The target is the signal transduction protein TRAP from Nosocomiicoccus: MYFHKTNGTVDYLESLKEKYPNAHLQANPNTGILYYEDNEAKSEFETEQSYEIVDSKGDLSEDHPTYAVHIPAYGLGKSTIISHLSDFRSELDNVKGVKSYRIARKLDQDSYLVIVTFTSIDAYHDFKETDTFKNYLTQDVLKKFQNEESMFQDFATSQLYFTVKEVEQDEEDEF

The starting design is a 65-residue minibinder: HRRTVRRIPGDEDEDADVYEFEYEDEDEDGTITTYRVRQDKDGRFISFRLTIDYPDGRTRRFLLN

The site centers on a target strand, where T163, K165 and the following loop residue V167 form backbone hydrogen bonds with the binder's fifth strand. Beside it, target V10, A27, P29, I121, L160, F162 and V164 offer nonpolar surface, bordered by acidic helix residues and an acidic C-terminal tail. All structures and outcomes here reflect how a predictive model sees the interface, and none is a laboratory measurement.

## Variant 1: N65S

N65S, at the binder's C-terminus, is predicted to be helpful and becomes the baseline, the best design so far. Serine keeps asparagine's backbone hydrogen bonds with target T163, so the contacts do not explain the gain.

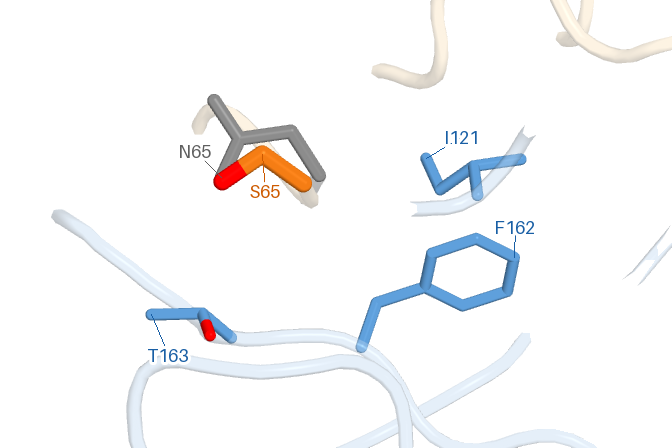
N65S near target I121, F162 and T163, with the old side chain gray, the new one orange and target residues blue. Dashes in these pictures mark polar contacts in a single prediction; only those that persist from model to model count as bonds in the text.

## Variant 2: R38E, L64F

Combining R38E in strand 3 with L64F in strand 5 is strongly disfavored by the calculation. In the baseline, binder L64 rests against target A27, F162 and V164, while R38 has no stable target contact. The variant yields no reliable bound structure, leaving the edits' separate effects unresolved.

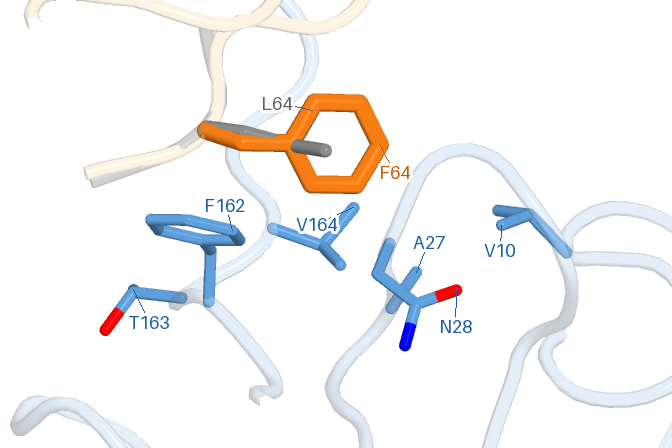
L64F beside target A27, F162 and V164.

## Variant 3: F45Q, R49N, L64F

With F45Q, R49N and L64F, predicted binding is much weaker. The binder can no longer be placed with confidence. Its loop residue F45 normally lies against target I121, H125, L160 and F162, and its R49 forms a salt bridge with target E172. Polar glutamine plausibly suits that largely nonpolar patch poorly, but any of the edits could contribute.

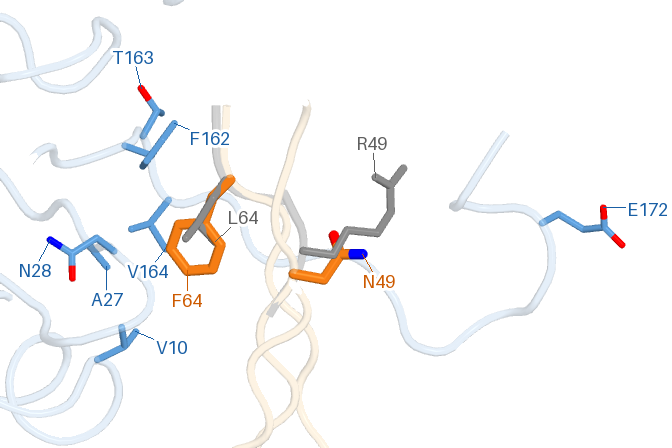
L64F and R49N with target A27, F162, V164 and E172.

## Variant 4: R49Q, L50M, T51R

The strand 4 edits R49Q, L50M and T51R are computed to be favorable, and all are carried forward. Position 49 trades its salt bridge with target E172 for a hydrogen bond to D173 and packing against F175. Methionine keeps leucine's contact with target V10. Binder R51, unlike the earlier threonine, reaches target F175, as do binder T34 and R61. Better engagement of the tail may explain the joint gain.

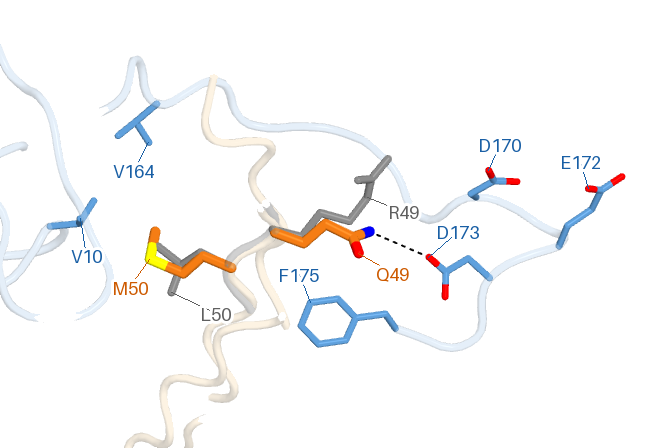
R49Q and L50M with target V10, E172, D173 and F175.

## Variant 5: R36A, R61K

R36A with R61K is predicted to be harmful. Alanine in strand 3 gives up arginine's salt bridge with target D173 and its packing on F175. Lysine in strand 5 retains the backbone pairing with target V167 but loses Q169 and F175. Binder T34 and Q49 also release the tail, which supports a role for this region.

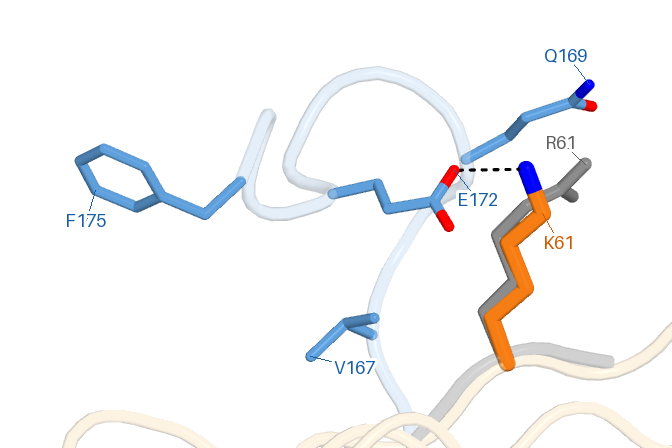
R61K near target V167, Q169 and F175.

## Variant 6: R60N, R61D

The neighboring edits R60N and R61D are computed to be highly unfavorable. Baseline R60 forms salt bridges with target D11, E14 and E166, and R61 meets the tail. No dependable complex emerges, possibly because replacing positive charges with a neutral and a negative group mismatches this acidic surface.

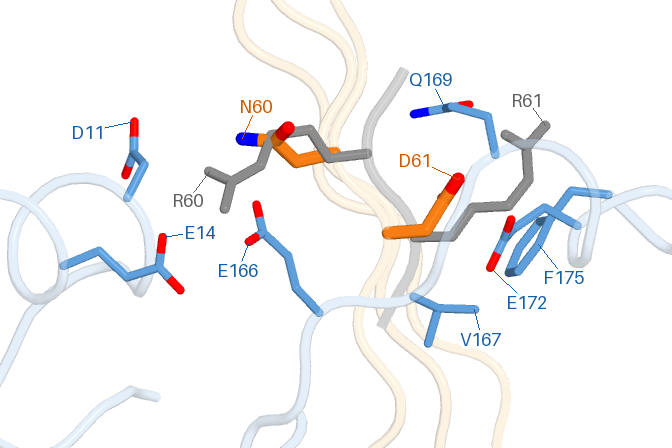
R60N and R61D with target D11, E14, E166, V167 and F175.

## Variant 7: R51S, F62M

Predicted binding is weaker with R51S and F62M. Serine loses arginine's contact with target F175, and binder T34, R36 and Q49 also lose tail interactions. In strand 5, methionine keeps phenylalanine's packing on target V164 and E166 but exchanges K165 for V10. Either a looser tail or the missing ring could account for the decline.

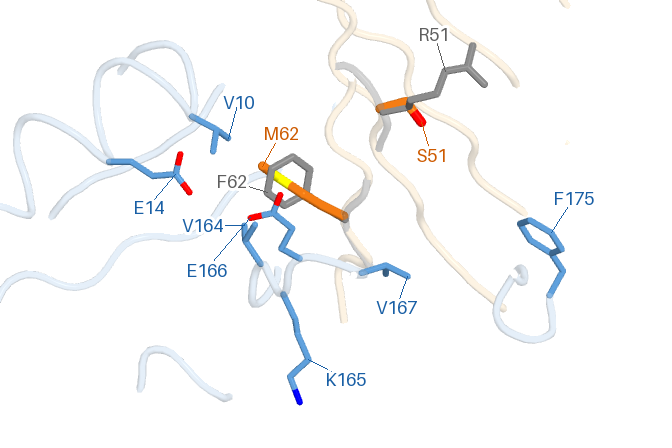
F62M and R51S with target V10, V164, K165, E166 and F175.

## Variant 8: M50Y, F62H

The calculation strongly disfavors M50Y with F62H. Tyrosine still touches target V10, while histidine meets target V10, V164 and E166 and hydrogen-bonds to E14, but leaves K165. Binder Q49, Y54 and R60 lose interactions too. The new hydrogen bond may be poor compensation for extra bulk at 50 or greater polarity at 62.

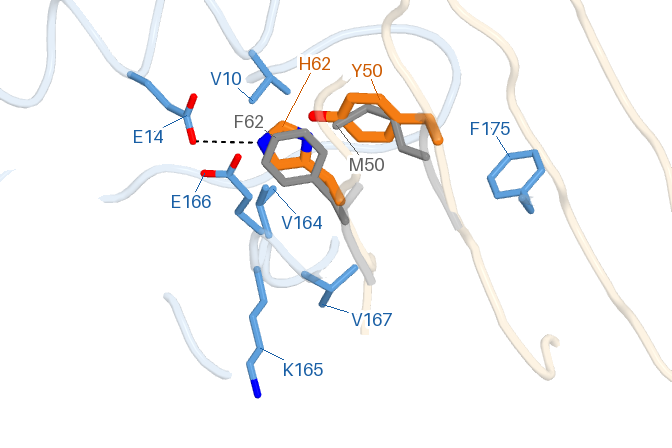
F62H and M50Y beside target V10, E14, V164 and E166.

## Variant 9: E20V, F48V

E20V and F48V make predicted binding much stronger, and both enter the baseline. Position 20, in strand 2, has no persistent target contact before or after. In strand 4, V48 keeps target F162 but gives up N28 and P29. Meanwhile, binder L64 gains packing on target N28, and binder R3 and S65 gain hydrogen bonds to target N30 and T163, respectively. The smaller side chain may let its neighbors settle closer, although removing a negative charge could also help against this acidic target.

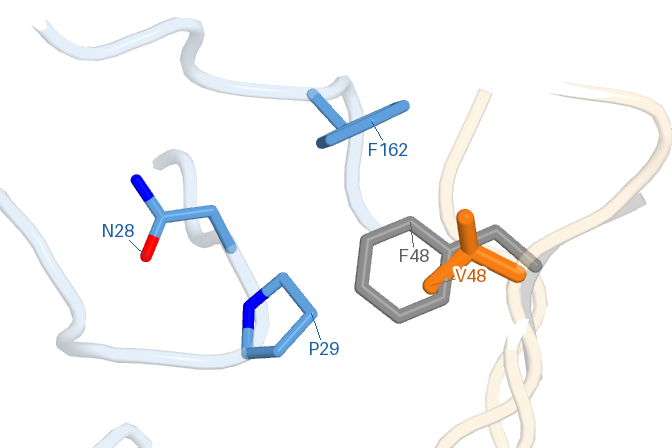
F48V near target N28, P29 and F162.

## Variant 10: Y35F, L64W

Y35F with L64W is predicted to be very harmful. In strand 3, F35 keeps target P29 and adds N28. Tryptophan retains only target F162, losing leucine's contacts with A27, N28 and V164, and binder S65 loses a hydrogen bond to target T163. This pattern suggests that tryptophan is too large for the space.

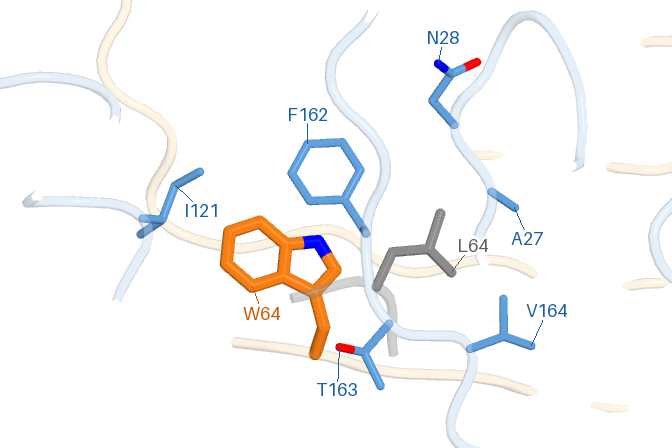
L64W with target A27, N28, F162 and V164.

## Variant 11: R51V, R60S, L64F

Together, R51V, R60S and L64F are computed to be very unfavorable. The bound arrangement is too uncertain to interpret. The edits remove arginines that met target F175 and the acidic D11, E14 and E166, so the loss cannot be assigned to L64F alone.

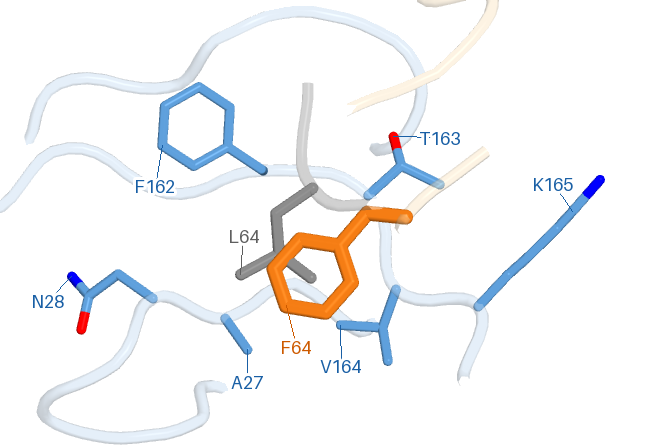
L64F among target A27, N28, F162 and V164.

## Variant 12: G43L, L63Y

G43L and L63Y are predicted to be harmless but offer no gain, so the baseline stands. Loop position 43 only grazes target H125 with either residue. Tyrosine adds packing on target V167 and preserves the backbone bond to K165, which needs no particular side chain. Binder S65 loses a hydrogen bond to target T163.

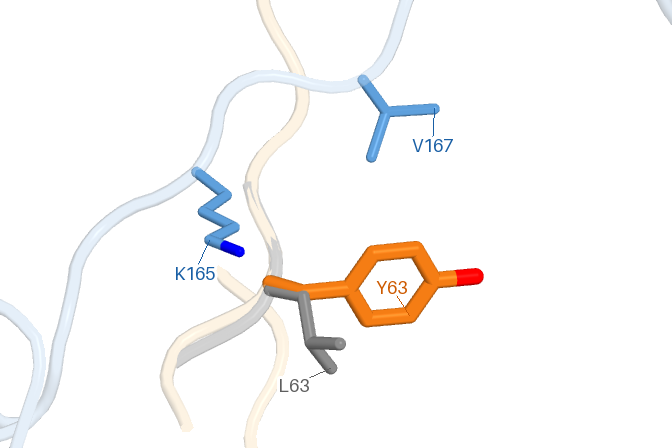
L63Y beside target K165 and V167.

## Variant 13: R36E, F62T

With R36E and F62T, predicted binding is far weaker. Position 36 loses target F175, and binder T34 and Q49 also detach from the tail, perhaps because glutamate repels its acidic residues. Threonine keeps target V164 and K165 but no longer reaches E166. New contacts around target N28 and P29 evidently do not compensate.

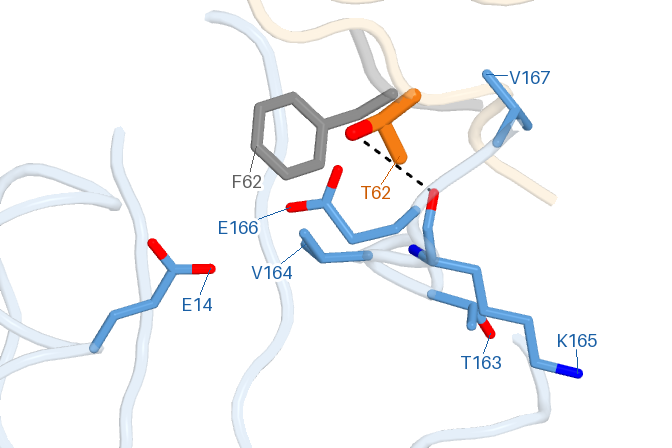
F62T near target V164, K165 and E166.

## Variant 14: L64Y

L64Y alone is computed to be roughly neutral and is not retained. Tyrosine covers target A27, N28, F162 and V164, as leucine does. Binder V48 and F62 gain packing, while S65 loses a hydrogen bond. An aromatic ring can therefore fit here, which cautions against blaming ring size for the L64F results.

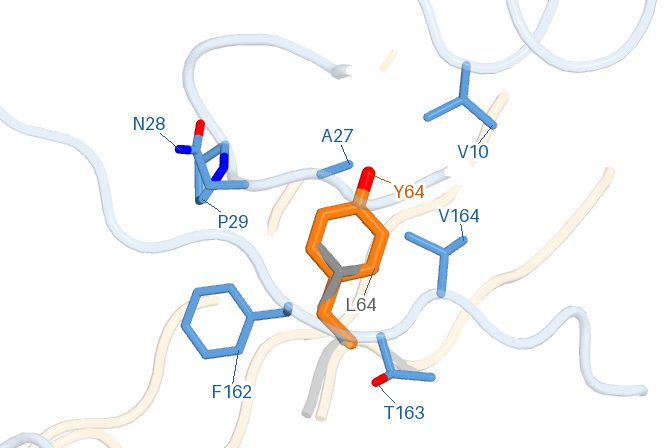
L64Y with target A27, N28, F162 and V164.

## Variant 15: F45R, F62R

F45R with F62R is heavily disfavored by the calculation. R45 keeps only target F162, losing I121, H125 and L160. R62 forms a salt bridge with target E14 but leaves K165, and binder R60 loses its bridge to target E166. Added positive charge appears unable to replace aromatic packing at these positions.

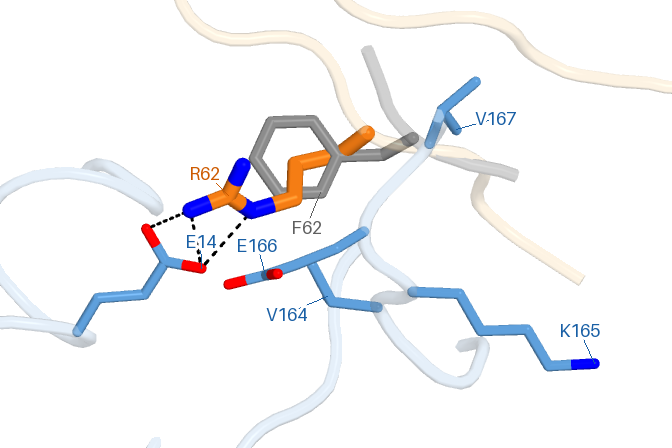
F62R beside target E14, V164 and E166.

## Variant 16: Y35F, R44K, R61K

Y35F, R44K and R61K leave predicted binding about the same, and the baseline is unchanged. F35 adds target N28, while K44 loses the salt bridges with target D122 and D126. K61 loses target Q169 but still holds V167 and F175. This tolerance suggests, without isolating them, that L64W and R36A drove the losses in variants 10 and 5.

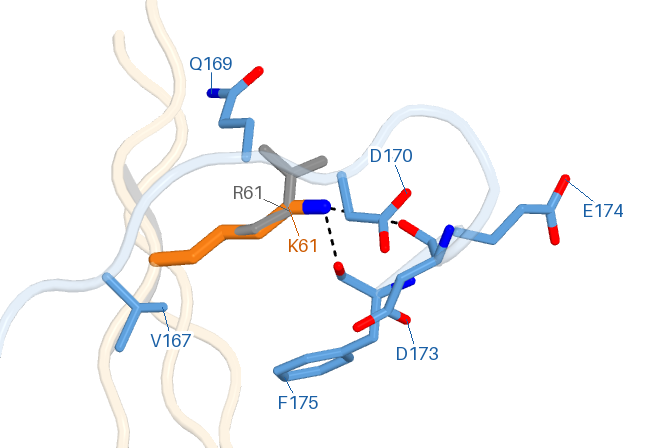
R61K with target V167, Q169 and F175.

## Variant 17: R44N

The loop edit R44N is predicted to be harmless, without benefit, and is not kept. Asparagine stays against target H125 but loses the salt bridges with D122 and D126, which thus appear dispensable. Binder F45 loses packing on target I121 and H125, possibly offset by binder V37 and V48 meeting target P29.

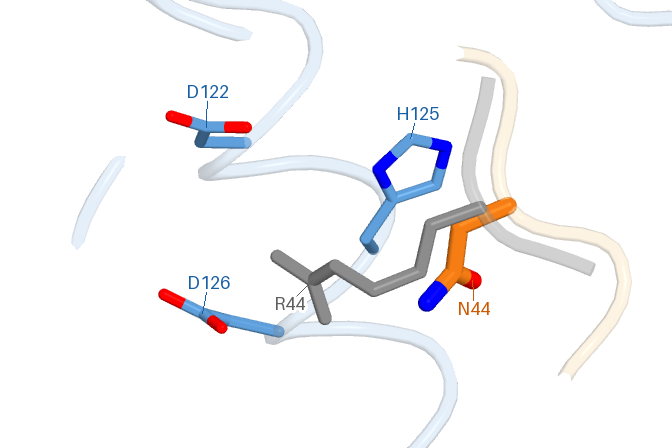
R44N near target D122, H125 and D126.

## The final design and the target's preferences

The best design is variant 9, which carries E20V, F48V, R49Q, L50M, T51R and N65S. Its interface is modelled with confidence, and its predicted binding is much stronger than that of the starting design.

Final sequence: HRRTVRRIPGDEDEDADVYVFEYEDEDEDGTITTYRVRQDKDGRFISVQMRIDYPDGRTRRFLLS

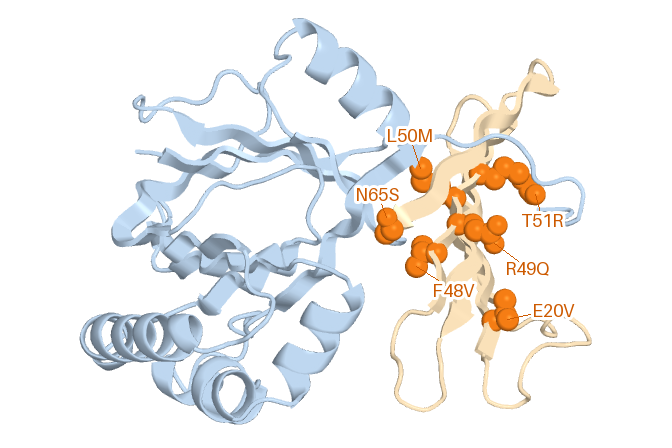
The final complex, with the target pale blue, the binder pale orange and side chains that differ from the start as orange spheres.

The predictions favor a binder strand whose positions 61, 63 and 65 pair through the backbone with target V167, K165 and T163, with serine preferred to asparagine at 65. Nonpolar side chains support this pairing: binder F45 by target L160 and F162, binder F62 over target V164 to E166, and leucine or tyrosine at 64 against target A27, F162 and V164. The smaller valine at 48 is favored in combination with E20V.

Around this core, the calculations favor binder R60 facing target D11, E14 and E166, and binder M50 on target V10. They also favor binder R36, Q49, R51 and a basic residue at 61 engaging the target's tail around F175. Binder positions 35, 43, 44 and 63 show some freedom.

Disfavored designs put polar residues at 45, replace F62, place tryptophan at 64, remove arginine at 36, 51 or 60, or introduce acidic residues near the tail. Every variant containing L64F also fares poorly. These warnings all come from combined edits, so each is less certain for a single position than for the combination tested.